The nanobody covered a patch on a membrane protein from Alphaproteobacteria, of which the sequence here may be a single domain. The patch combined strand edges, a helix face and nearby loops, with charged groups scattered among hydrophobic side chains.

Target sequence: MVAHGNQRNKWRREAFIEAYGPGRFTIGDRVINGALLVLPDRWIPLDVAKFDHLDEDILTAIKPLMDGLDILLIGTGASMALIPGYVREWALAAHMSMDPMDSGAAARTFNVLLSEERRVAALLFPV

Starting nanobody: QVQLQESGGGLVQAGGSLRLSCAASGNTFGLIMMGWYRQAPGKEREFVAAITIVGDTNYADSVKGRFTISRDNAKNTVYLQMNSLKPEDTAVYYCASGGQSYWGQGTQVTVSS

The predicted pose of the binder on its target:
């Protein structure tokens, strides 16, 4: 049985982060304003746009989407921000490797990991 | 689980240089970002530098231009080249994963005037 979402290169173009700039990201041929969660096969917009507005309710809402994934990149905006303790505890409880970085670094890293068929998501806050 | 082992600390005179190493072992498959933190006696642990698996770097303002982080992905090893050292750089330096779930034991760096 072949796991959905891990087909070779089937999902790259639709999930590939093509560009990023102030307030927005380009995924495939779409421009998305605000923050988003990027999965190997799709993306989901968030109601908040700034990293410091991340909270436990958002983490609870995205937890079911992490099933089958190993790595969460967190793009904290223009510069790398400190990760609050509740986020680290959530990632540990979800058995995920979680790494914060600026959003440009997160986008570049996500694309590389996706091309290597890694089970990765990126939680991206715009610059 | 991941084990991180620092090396390269020691005593050095102000203006001198040291190179720290951090070797990762165990399940290193998910080590996407690695970094260095430091803690001086009586102070909070503070961020020094970090590097992603694709080579993107980030530095604390206090070390920009003096410290350089690098990594060898084939060896699962991260390096911190510390130049123009100052007495205020004296601390225990810790290697850590980007999410701070894994820490090394620390290596002492002492910069004498």
């Amino acid at each position: 049985m072949v796991a959905h979402g891990n087909q070779r290169n089937k999902w790259r173009r639709e999930a590939f982060i093509e560009a990023y700039g102030p307030g927005r990201f380009t995924i495939g041929d779409r421009v998305i304003n605000g923050a988003l969660l990027v999965l190997p096969d799709r993306w989901i917009p968030l109601d908040v746009a700034k990293f410091d507005h991340l909270d436990e309710d958002i983490l609870t809402a995205i937890k079911p989407l992490m099933d089958g994934l190993d790595i969460l990149l967190i793009g904290t905006g223009a510069s790398m921000a400190l990760i609050p303790g509740y986020v680290r505890e959530w990632a540990l409880a979800a058995h995920m490797s979680m790494d914060p970085m600026d959003s440009g670094a997160a986008a570049r890293t996500f694309n590389v990991l996706l091309s290597e068929e890694r089970r990765v998501a990126a939680l991206l806050f715009p610059v | 689980q991941v084990q991180l082992q620092e090396s390269g600390g020691g005593l050095v005179q102000a203006g001198g240089s040291l190179r720290l190493s951090c070797a990762a072992s165990g399940n290193t498959f998910g080590l996407i970002m690695m970094g260095w933190y430091r803690q001086a006696p009586g102070k909070e642990r503070e961020f020094v530098a970090a590097i992603t698996i694709v080579g993107d770097t980030n530095y604390a303002d206090s070390v920009k231009g003096r410290f350089t982080i690098s990594r060898d992905n084939a060896k699962n090893t991260v390096y911190l080249q510390m130049n123009s050292l100052k007495p205020e750089d004296t601390a225990v330096y810790y290697c850590a994963s980007g999410g701070q779930s894994y820490w090394g034991q620390g290596t002492q760096v002492t910069v004498s005037s």

Numbering runs sequentially along each chain, without an antibody scheme. All structures and outcomes were computed rather than measured, with each mutation's effect inferred from a predicted interface.

## Candidate 1: M33Y and Q100G

In M33->Y/Q100->G, the binder's CDR1 methionine had rested against target M80, D99 and M101, and its CDR3 glutamine against target R88. The candidate was far less likely to bind, by the model, than the starting design, which was kept. No reliable binding arrangement emerged. A rigid ring may have fitted poorly where flexible methionine lay, but the mutations were not separated.

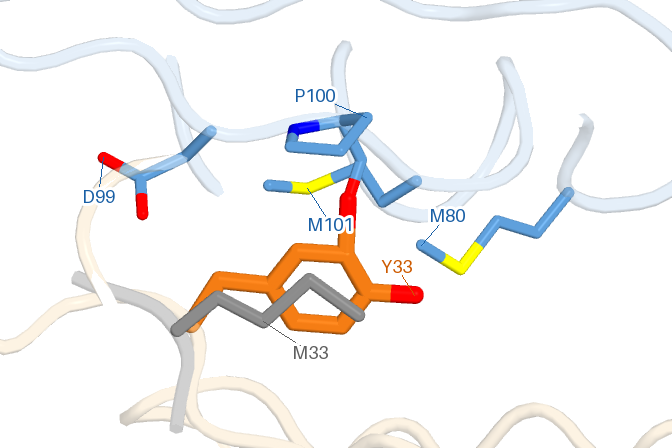
Binder M33->Y near target M80, D99, P100 and M101, with the old side chain gray, the new one orange and target residues blue. Here and below, any dashes link polar atoms that lie close in one sampled model; the text counts only contacts that most of the models share.

## Candidate 2: G99N

G99->N replaced a CDR3 glycine whose backbone was hydrogen-bonded to that of target M98. Predicted binding was essentially unchanged, and the mutation was not retained. The asparagine lay against M98 and made a backbone hydrogen bond to target R88, perhaps offsetting the loss of the original bond.

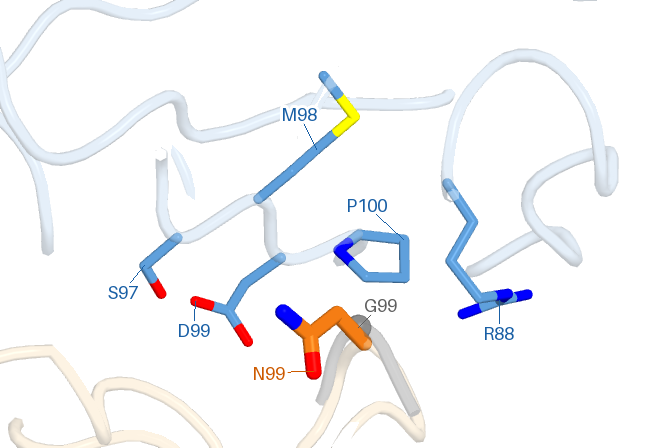
Binder G99->N beside target R88, S97, M98, D99 and P100.

## Candidate 3: N58D and G99A

N58->D/G99->A altered a CDR2 asparagine that grazed target M80, along with the glycine bonded to target M98. The modelled interaction got weaker, so the starting design stood. Alanine kept the backbone bond and leaned on M98, aspartate still grazed M80, and binder I32 reached target D99. These contacts did not explain the decline.

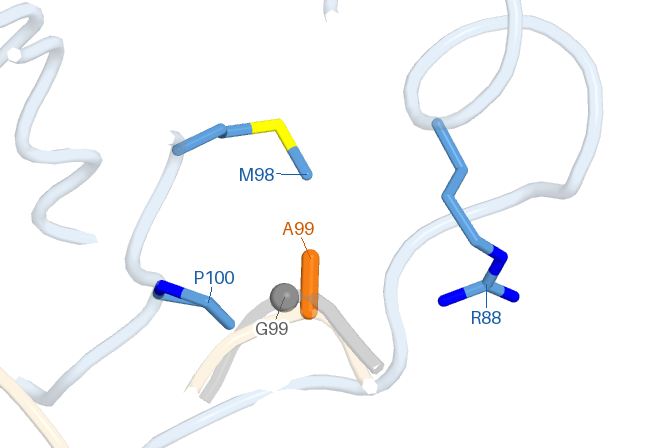
Binder G99->A with target R88, M98 and P100.

## Candidate 4: I32P and T52D

I32->P/T52->D changed a CDR1 isoleucine touching target I71 and L113, and a CDR2 threonine touching target M101. The pair was predicted to bind much more weakly and was discarded. The model could not place the binder with confidence. Burying a carboxylate against methionine could be costly, though proline might also have disturbed its loop.

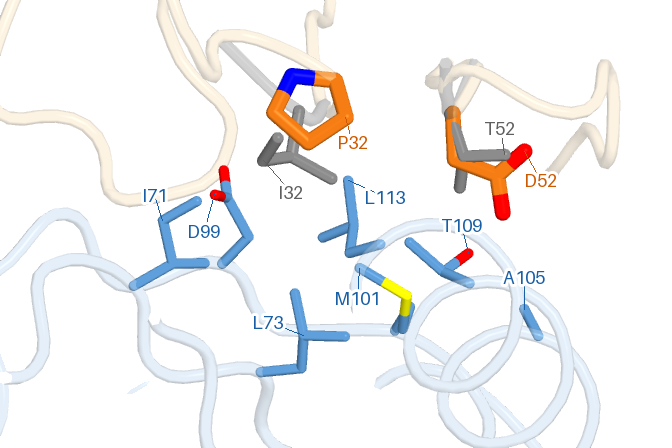
Binder I32->P/T52->D, laid onto the earlier design's pose, among target I71, L73, D99, M101, A105, T109 and L113.

## Candidate 5: G30N and Q100G

In G30->N/Q100->G, the CDR1 glycine had made a backbone hydrogen bond to target S97, and the glutamine had lain against target R88. The modelled interaction got stronger, making this the best design so far, and both mutations were carried forward. N30 kept the backbone bond, settled against target I71 and S97, and hydrogen-bonded to target R118, while G100 only brushed R88. An amide suits an arginine partner, but either mutation could have contributed.

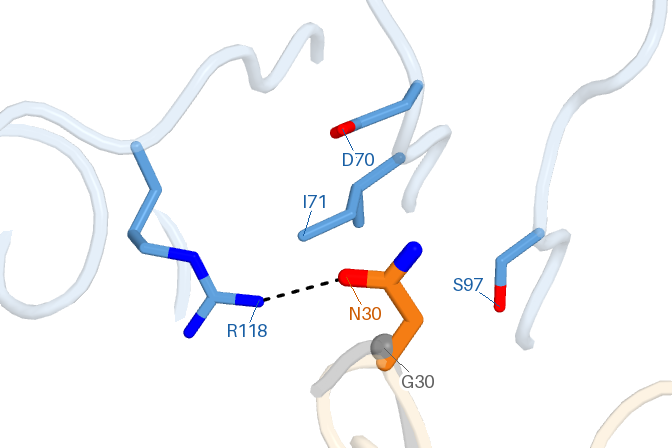
Binder G30->N near target D70, I71, S97 and R118.

## Candidate 6: G98V

G98->V replaced the CDR3 glycine whose backbone bonded to target D99. Binding became far less likely, by the model, and glycine stayed. No dependable complex was predicted. The close backbone approach may have left no room for a side chain, or required a conformation that glycine adopts most easily.

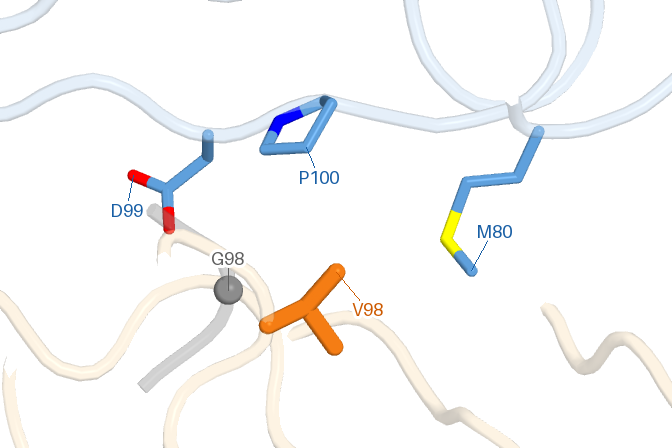
Binder G98->V beside target M80, D99 and P100.

## Candidate 7: N30A

N30->A shortened the binder residue that engaged target I71, S97 and R118. This candidate was predicted to bind much more weakly than the best design so far and was dropped. Only the backbone bond to S97 survived at this position. The loss suggested that asparagine's reach and polar tip mattered here, since a methyl group supplies neither.

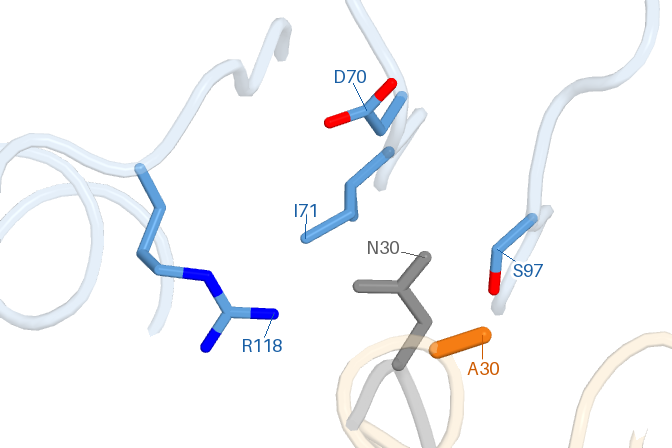
Binder N30->A near target D70, I71, S97 and R118.

## Candidate 8: I32T

I32->T exchanged the binder isoleucine lying on target I71 and L113 for a smaller, polar residue. The modelled interaction held about level, and isoleucine was kept. Threonine touched target I71 and L73 and bonded to target D99 through both backbone and side chain, while binder N58 closed onto target M80. The polar gains plausibly balanced the lost hydrophobic contact with L113.

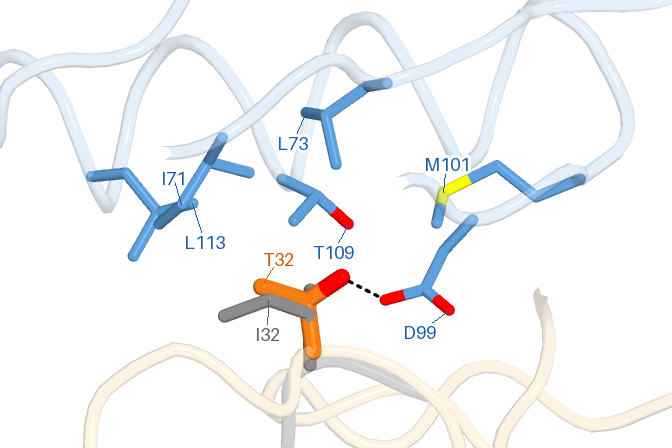
Binder I32->T among target I71, L73, D99, M101, T109 and L113.

## Candidate 9: F29L and D56S

F29->L/D56->S involved both ends of the interface. In CDR1, F29 had lain against target R118 and bonded to it through the backbone; in CDR2, D56 had touched target A105 and formed a salt bridge with target R108. Predicted binding weakened, and neither mutation was kept. Leucine retained only the backbone bond, and serine offered R108 only a neutral hydrogen bond. Losing the ring, the charge pair or both could have been responsible.

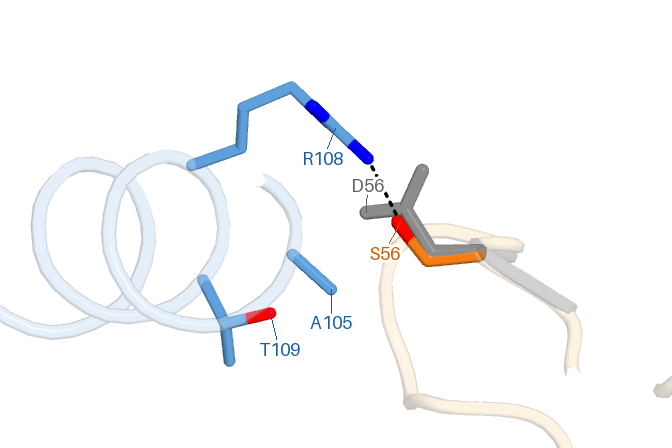
Binder D56->S with target A105, R108 and T109.

## Candidate 10: I32L and S101K

I32->L/S101->K changed the isoleucine against target I71 and L113, plus a CDR3 serine with no consistent partner. By the model, the candidate was much less likely to bind, and it was set aside. Without a trustworthy predicted complex, the cause could not be assigned to leucine's different branching or to lysine's length and charge.

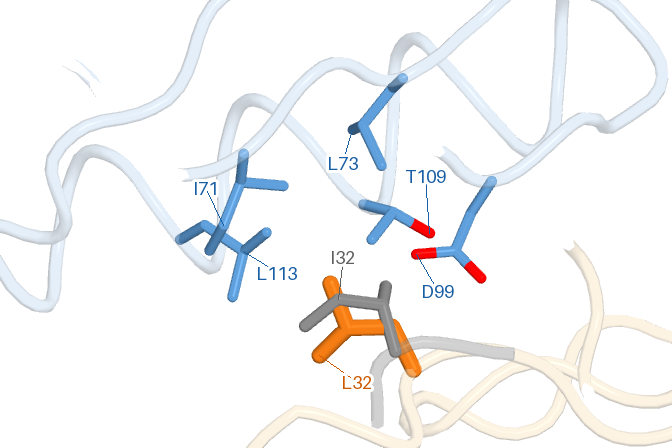
Binder I32->L among target I71, L73, D99, T109 and L113.

## Candidate 11: I32P

I32->P, this time alone, replaced the same isoleucine on target I71 and L113. The candidate was predicted to bind more tightly and became the best design so far. Proline nestled against target I71, L73 and L113, and binder F47 and N58 gained contact with target L82 and M80, respectively. The backbone bond to target R118 passed from binder F29 to N30, which gave up its I71 contact and its backbone bond to S97.

The compact ring probably suited this hydrophobic patch and may have stiffened CDR1. The result also cast suspicion on T52->D in candidate 4, although the surrounding sequence had differed.

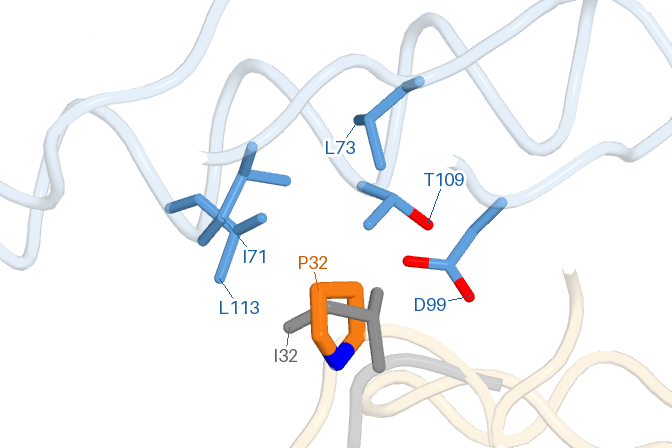
Binder I32->P among target I71, L73, D99, T109 and L113.

## Candidate 12: Y102N

Y102->N replaced a CDR3 tyrosine that only skimmed target S97. The modelled interaction got weaker, so tyrosine remained. Asparagine found no steady partner. So faint a contact hardly explained the loss; the ring may instead have supported the loop's shape.

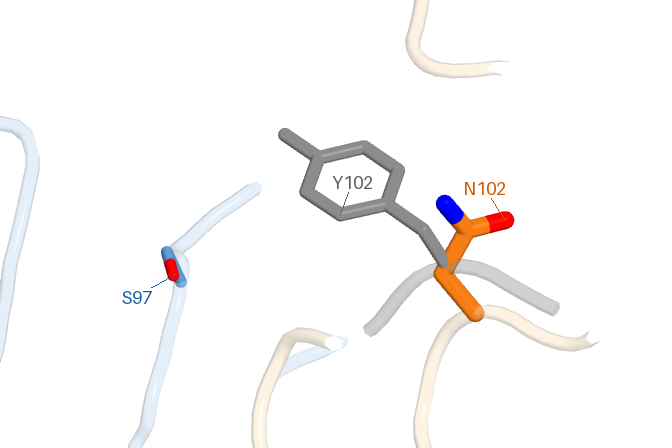
Binder Y102->N near target S97.

## Candidate 13: G98N

G98->N put a polar side chain on the binder glycine bonded to target D99. Predicted binding fell sharply, and the mutation was rejected. Asparagine preserved that bond and both touched and hydrogen-bonded to target S97, but binder F29 came away from target R118. Together with the valine result, this suggested that a side chain here disturbed the overall fit, even when it made contacts of its own.

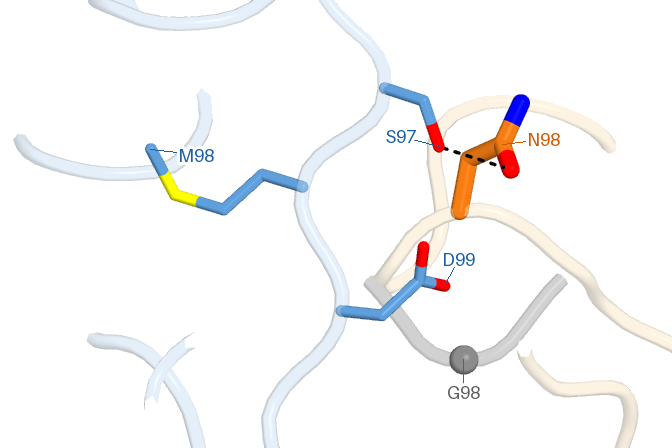
Binder G98->N with target S97, M98 and D99, the old binder laid onto the new pose.

## Candidate 14: T52V

T52->V swapped a hydroxyl for a methyl on the CDR2 residue touching target M101. The candidate was about as likely to bind, by the model, and threonine was retained. Valine kept the M101 contact, and binder V54 reached target T109. However, binder D56 approached the like-charged target D102, M33 lost target M101, and G99 lost a backbone bond to target D99. The hydroxyl appeared dispensable, with gains and losses roughly cancelling.

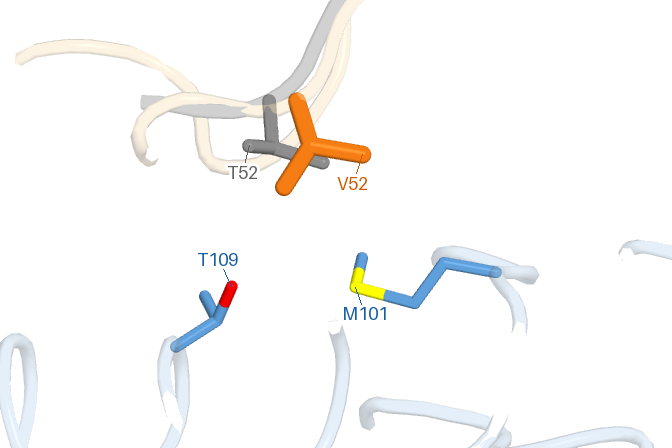
Binder T52->V beside target M101 and T109.

## Candidate 15: F29N

F29->N replaced the CDR1 ring resting on target R118. The candidate was predicted to bind more weakly and was not adopted. Asparagine still touched R118 and took over the backbone bond from binder N30. A broad aromatic face probably complemented arginine better than a small amide did, consistent with the earlier decline involving leucine.

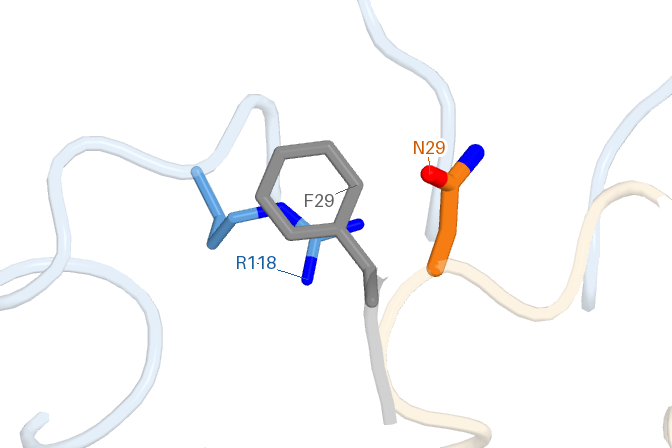
Binder F29->N against target R118.

## Candidate 16: M33Y and S97A

In M33->Y/S97->A, the binder's methionine had lain across target D99, P100 and M101, and its CDR3 serine had brushed target D99. The modelled interaction got much weaker, and both mutations were discarded. Tyrosine kept the same partners, but alanine made no steady contact and binder G98 lost its bond to D99. Tyrosine may have crowded the strand, as suspected in candidate 1, but it was never tested alone.

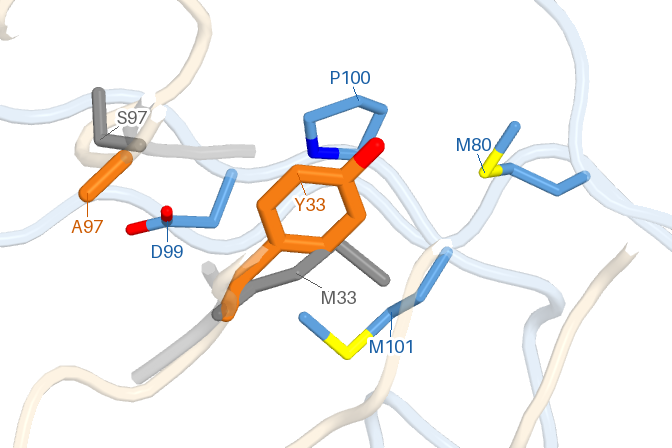
Binder M33->Y/S97->A near target M80, D99, P100 and M101.

## What the predictions favored

Candidate 11 was the best design overall. Carrying G30->N/I32->P/Q100->G, it had a confidently modelled interface and was predicted to bind much more tightly than the starting nanobody.

Its sequence: QVQLQESGGGLVQAGGSLRLSCAASGNTFNLPMMGWYRQAPGKEREFVAAITIVGDTNYADSVKGRFTISRDNAKNTVYLQMNSLKPEDTAVYYCASGGGSYWGQGTQVTVSS

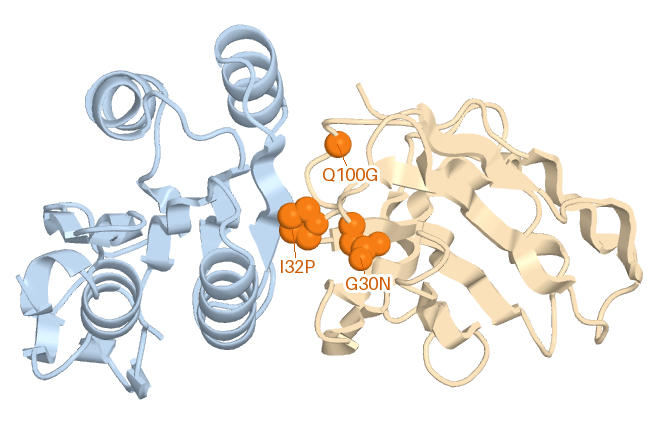
The whole final complex, with the target pale blue, the binder pale orange and side chains that differ from the start as orange spheres.

In CDR1, the predictions favored an aromatic residue at 29 and asparagine at 30 beside target R118, and compact proline at 32 against target I71, L73 and L113. Flexible M33 covered target D99 through M101. In CDR3, glycine at 98 bonded to target D99 through its backbone, while position 99, next to target M98, tolerated asparagine.

CDR2 supplied a small uncharged residue at 52 against target M101 and an acid at 56 opposite target R108, though that salt bridge was never tested alone. Binder I53, V54 and framework F47 added hydrophobic contacts with target L113, V112 and M80/L82, respectively, but were never varied.

The clearest things to avoid, by the model, were valine or asparagine at binder position 98, alanine at 30, and asparagine in place of the rings at 29 and 102. Tyrosine at 33 and aspartate at 52 also looked unfavorable, though only from paired mutations.